# Designing a minibinder for ribonuclease VapC

The target is ribonuclease VapC from Actinomycetota.

Target sequence: MIVVDASVLAVALGDDGSDGERARVRLTDEVLAAPEIVDLETVSVWRRHVAAKLMTARRATLAVSDLENLPLQRSPHRPLLDRIWELRHGVSPYDAAYVALAEALDVVLVTADARLARAPGIRCDIEAIAGPSPAR

Starting binder sequence: SKKFNKKEFKEIIAAFAEEVYQKVKGLGSVKEKAKEAKKLVKKIGKENEDLSLLMLALIEAKVKKRVKKDAAEQ

All structures and effects on binding described here are computed, not measured.

## The loop leading into helix 3 and the start of that helix

Problem: D50, in a binder loop, forms a salt bridge with target R58. Would I regret ordering D50G?

Solution: Not really; predicted binding is about the same. Glycine only grazes target R58 and L62, which suggests that this salt bridge is dispensable. The starting sequence remains the working design.

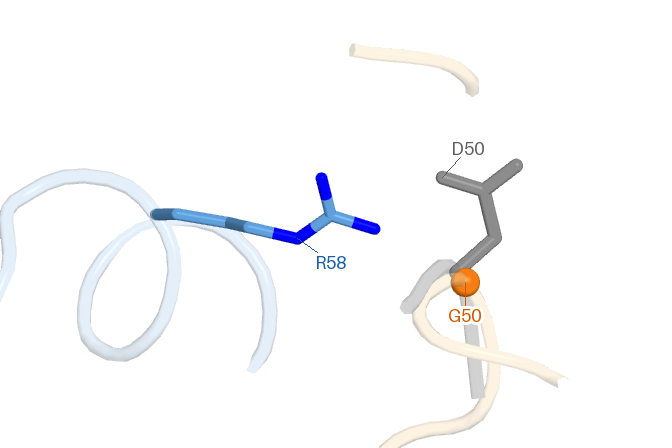
D50G beside target R58, with the old residue in gray, the new one in orange and the target's in blue. Throughout, dashed lines are the polar contacts of just the one model drawn; the text goes by what most predictions agree on, which may be fewer bonds.

Problem: Binder L53, in helix 3, rests against target G14, D15, D16, R24 and R59. Is L53R harmful or helpful to the complex?

Solution: Neither; it is predicted to be roughly neutral, so L53 stays. Arginine forms a salt bridge with target D16 but sits near the like-charged R59. The binder shifts, bringing its K3 against target N69 and its K6 and F9 against target P71. It also loses the salt bridge from its K38 to target E21 and the hydrogen bonds from its S52 and L54 to target D66. Gains and losses may cancel.

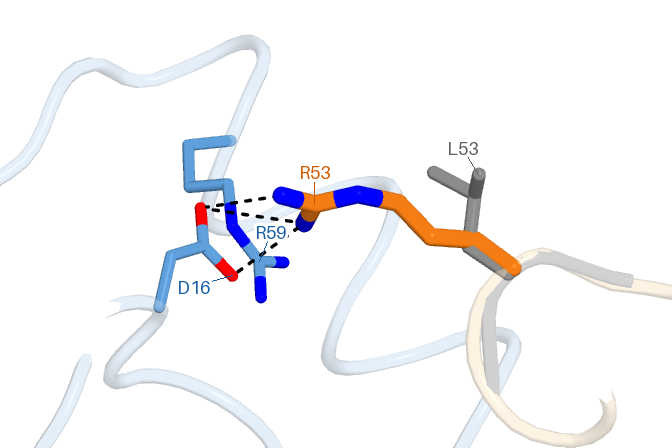
L53R with target D16 and R59, the old binder laid onto the new pose.

Problem: Binder loop residue S52 hydrogen-bonds to target D66. Is there any binding penalty from S52H?

Solution: Yes, a penalty is predicted, and the mutant is dropped. It cannot be placed reliably on the target, so its contacts are unknown. Histidine may be too bulky for the space serine occupies.

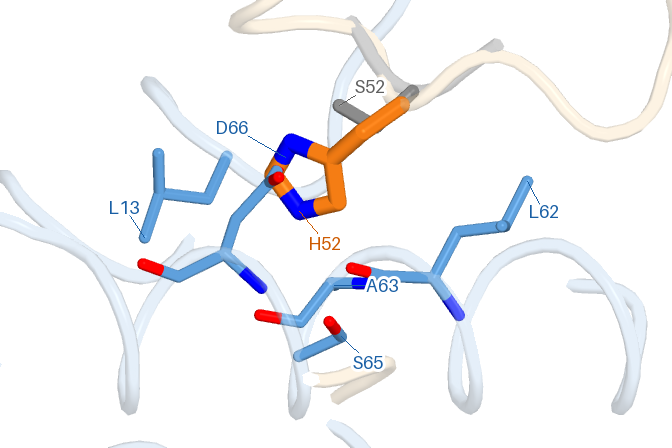
S52H laid onto the earlier design's pose, near target L13, L62, A63, S65 and D66.

Problem: Does D50E, which lengthens the binder acid paired with target R58, raise, lower or preserve binding?

Solution: It preserves predicted binding and is not adopted. Glutamate keeps the charge yet loses the salt bridge, merely brushing target L62. As with glycine, the bridge appears to matter little.

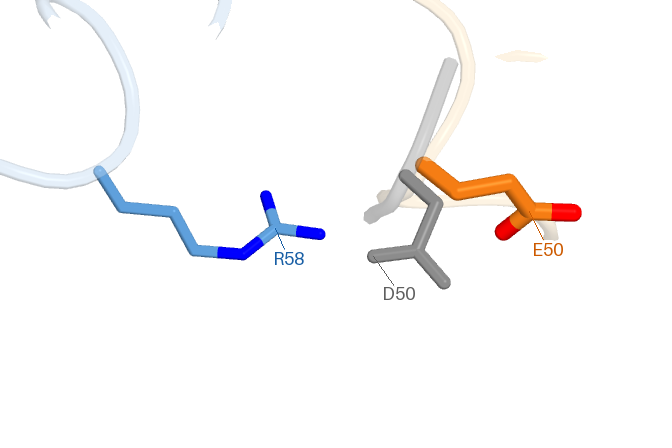
D50E beside target R58.

Problem: Binder L54, in helix 3, touches target L13, D66 and L70 and makes a backbone hydrogen bond to D66. Does L54W damage the interface?

Solution: No, predicted binding improves greatly, and this mutant becomes the working design. Tryptophan gives up the hydrogen bond but keeps leucine's neighbors and reaches target R24, L27 and T28. Its broad ring probably covers a largely nonpolar patch that leucine only partly fills. Elsewhere, binder F4 gains a backbone hydrogen bond to target N69, binder A61 meets target T28, and binder L53 leaves target G14.

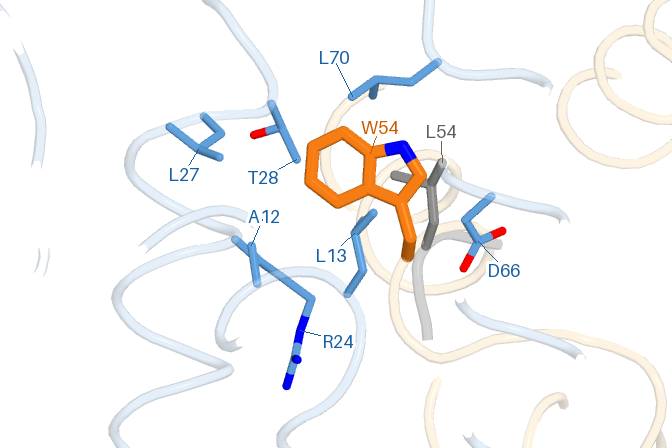
L54W among target A12, L13, R24, L27, T28, D66 and L70.

## The loops around the interface

Problem: Binder G28 lies in a loop with no lasting target contact. Is G28K a mutation I'd regret ordering?

Solution: Not really; computed binding hardly moves, and G28 stays. Lysine finds no stable partner on the target either, which probably explains why the added charge has so little effect.

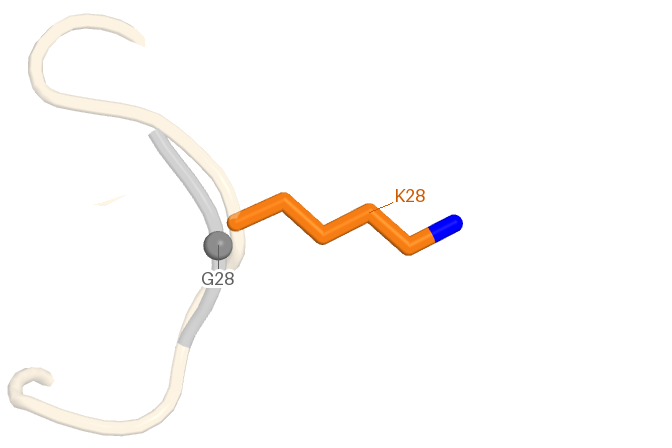
G28K, with no target residue close enough to draw.

Problem: K3, in the binder's N-terminal loop, lightly touches target S65 and E68. Does K3H help or harm the complex?

Solution: Neither, according to the prediction, so K3 is retained. Histidine grazes only target S65. Such glancing contacts likely contribute little with either side chain.

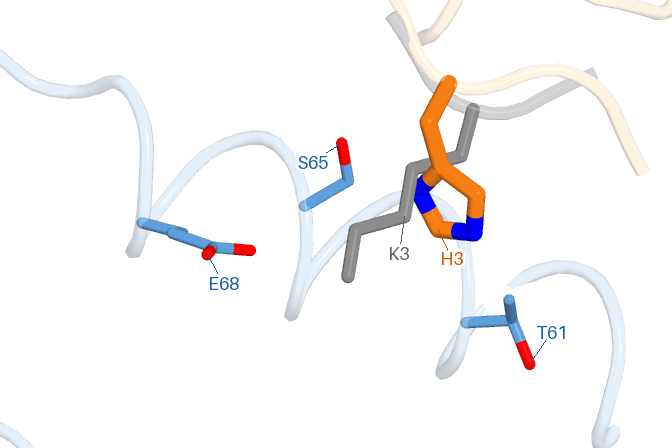
K3H near target T61, S65 and E68.

Problem: Binder loop residue E49 holds target R58 through a salt bridge and a backbone hydrogen bond. Does E49D carry a binding penalty?

Solution: None is predicted, and no bonus either. Aspartate keeps both interactions, so the shorter acid apparently reaches far enough. The working design keeps E49.

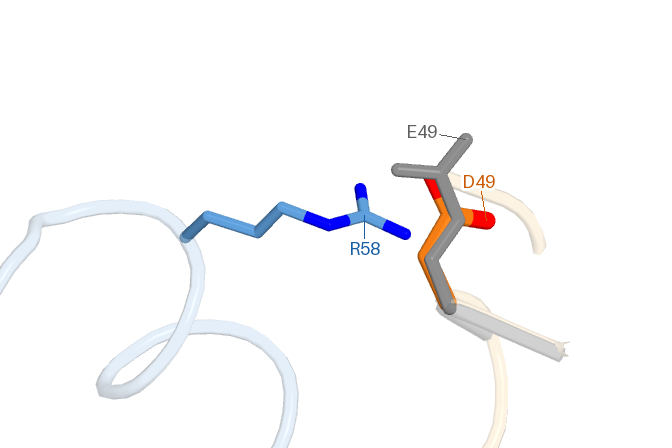
E49D beside target R58.

## The contact faces of helices 3 and 1

Problem: Binder A61, farther along helix 3, sits against target T28. Does A61L raise, lower or preserve binding?

Solution: Modelled binding is preserved, and A61 stays. Leucine touches target D29 as well as T28, but these polar neighbors probably offer little reward for more hydrophobic bulk.

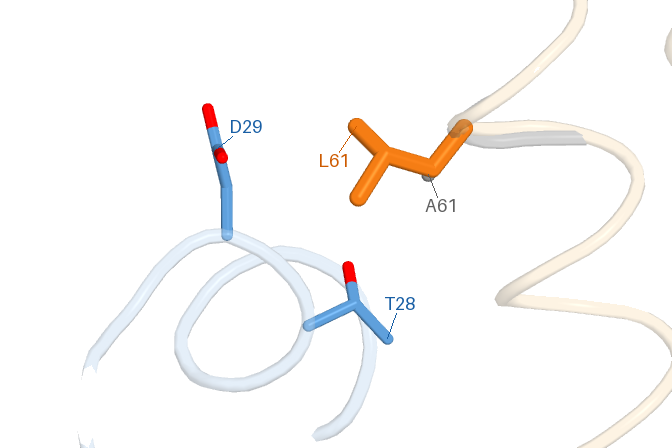
A61L with target T28 and D29.

Problem: Binder W54 lies against target L13, R24, L27, T28, D66 and L70. Can you tell whether W54Y damages the interface?

Solution: Yes, binding is expected to suffer badly, so W54 stays. Tyrosine retains target L13, D66 and L70 but misses R24, L27 and T28, as leucine does. An aromatic ring alone seems insufficient without tryptophan's larger nonpolar surface.

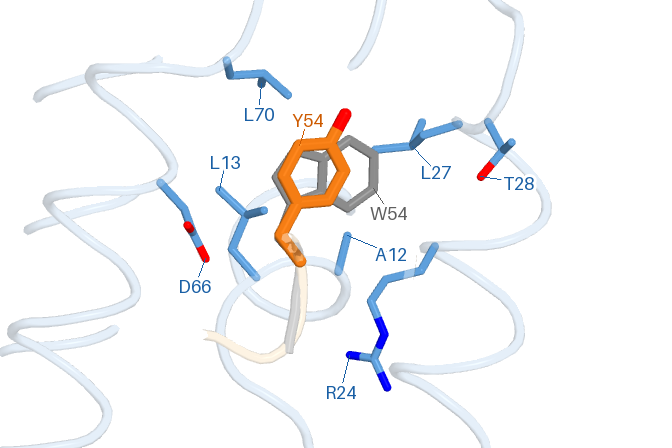
W54Y among target A12, L13, R24, L27, T28, D66 and L70.

Problem: Binder F9, in helix 1, leans on target N69. Would I be sorry to have ordered F9R?

Solution: No, it improves predicted binding and joins L54W in the working design. Arginine still touches target N69, and adds a salt bridge with D66 and hydrogen bonds to the side chain and backbone of S65. A long, positively charged donor likely suits this polar patch better than a phenyl ring. The gain comes despite binder F4 losing its hydrogen bond to target N69 and binder A61 loosening from target T28.

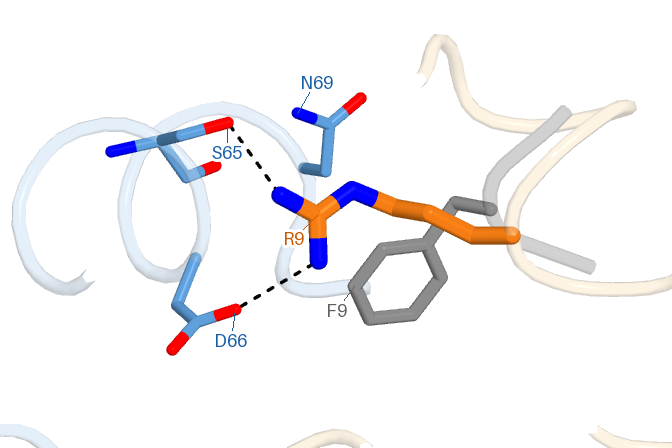
F9R with target S65, D66 and N69.

## The rim near target R58 and D29

Problem: Binder E49 still has its salt bridge and backbone hydrogen bond with target R58. Is E49H harmful or helpful?

Solution: Neither; the computed effect is about neutral, and E49 stays. Histidine loses the salt bridge but keeps the backbone bond, while binder A61 settles back against target T28. Taken with E49D, this suggests that the side chain here has some freedom.

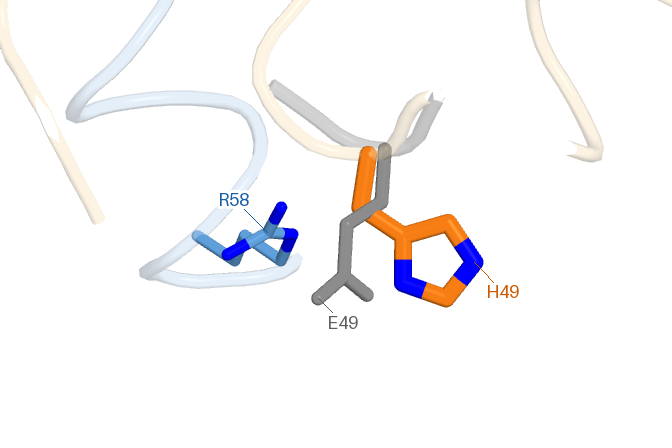
E49H beside target R58.

Problem: In the working design, binder A61 only skims target T28 and D29. Is there any cost to binding from A61S?

Solution: The prediction shows no real cost or gain, so the mutation is not kept. Serine hydrogen-bonds to target D29, but this may simply replace bonds that both groups would otherwise make with water.

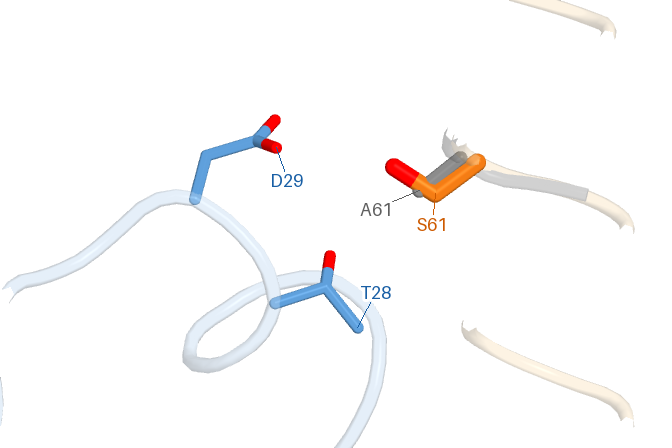
A61S with target T28 and D29.

## From the center of the interface outward

Problem: Binder W54 spans target L13, R24, L27, T28, D66 and L70. Does W54D strengthen, weaken or preserve binding?

Solution: It sharply weakens predicted binding and is rejected. No dependable bound arrangement emerges. Aspartate probably leaves the target's leucines uncovered while placing a negative charge near target D66.

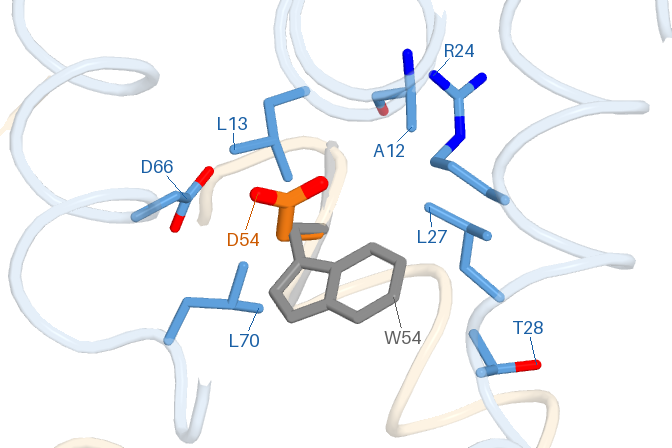
W54D laid onto the earlier design's pose, among target A12, L13, R24, L27, T28, D66 and L70.

Problem: Binder M55, in helix 3, makes only faint contact with target D66. Would M55F damage the interface?

Solution: Yes, modelled binding suffers, and M55 stays. Phenylalanine makes no persistent target contact, binder R9 loses its salt bridge with target D66, and binder K3 comes away from target S65. The harm may be indirect, with the rigid ring disturbing how the binder presents other side chains.

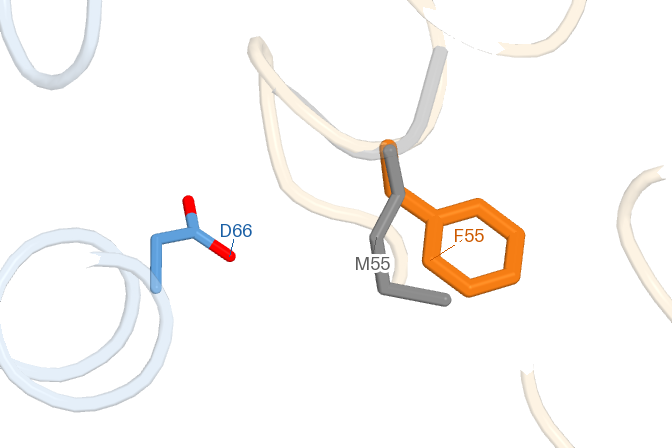
M55F near target D66.

Problem: Binder G26 sits in a loop without consistent contact with the target. Would ordering G26S be cause for regret?

Solution: Not really; expected binding is essentially unchanged, and G26 stays. Serine does not engage the target either. Binder K3 loses its contact with target S65, again suggesting that this contact is minor.

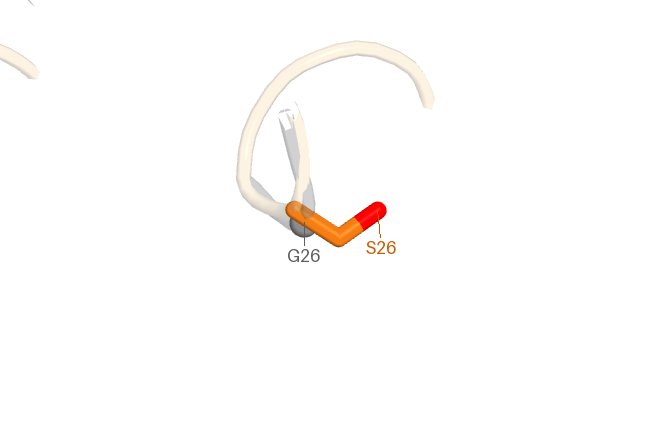
G26S, with no target residue near enough to show.

## The whole interface

The best design overall carries L54W and F9R, and its predicted binding is far better than that of the starting binder. Its interface is modelled with confidence.

Final binder sequence: SKKFNKKERKEIIAAFAEEVYQKVKGLGSVKEKAKEAKKLVKKIGKENEDLSLWMLALIEAKVKKRVKKDAAEQ

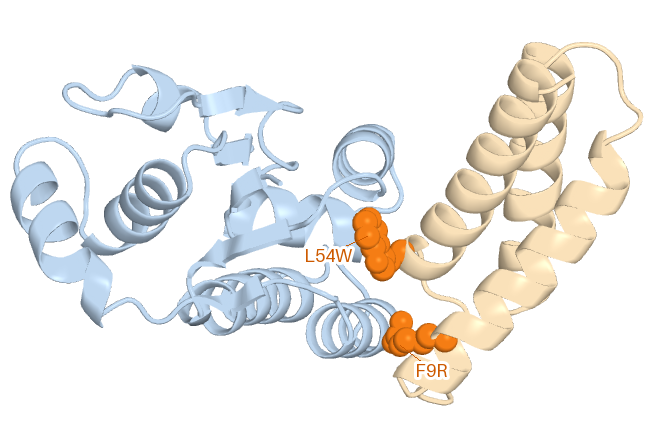
The final complex, with the target in pale blue, the binder in pale orange and the side chains introduced by F9R and L54W as orange spheres.

Above all, the predictions favor tryptophan at binder position 54, where it spans target L13, L27 and L70 along with R24, T28 and D66. They also favor arginine at binder position 9, offering positive charge and hydrogen bonds to the patch around target S65 and D66. On the binder, a small serine is preferred to histidine at 52, and a flexible methionine to phenylalanine at 55.

Around this center, binder L53 and A57 rest against target R24, and binder L58 against target T28. Binder K38 and K65 pair with target E21 and D29, respectively, though no mutant tests either lysine directly. Binder positions 3, 26, 28, 49, 50, 53 and 61 tolerate the mutations tried without benefiting, and either of the salt bridges to target R58 appears expendable on its own.

The predictions argue against a smaller or acidic side chain at binder position 54 and against bulky rings at 52 or 55. They also give little reason to pursue extra rim contacts for their own sake.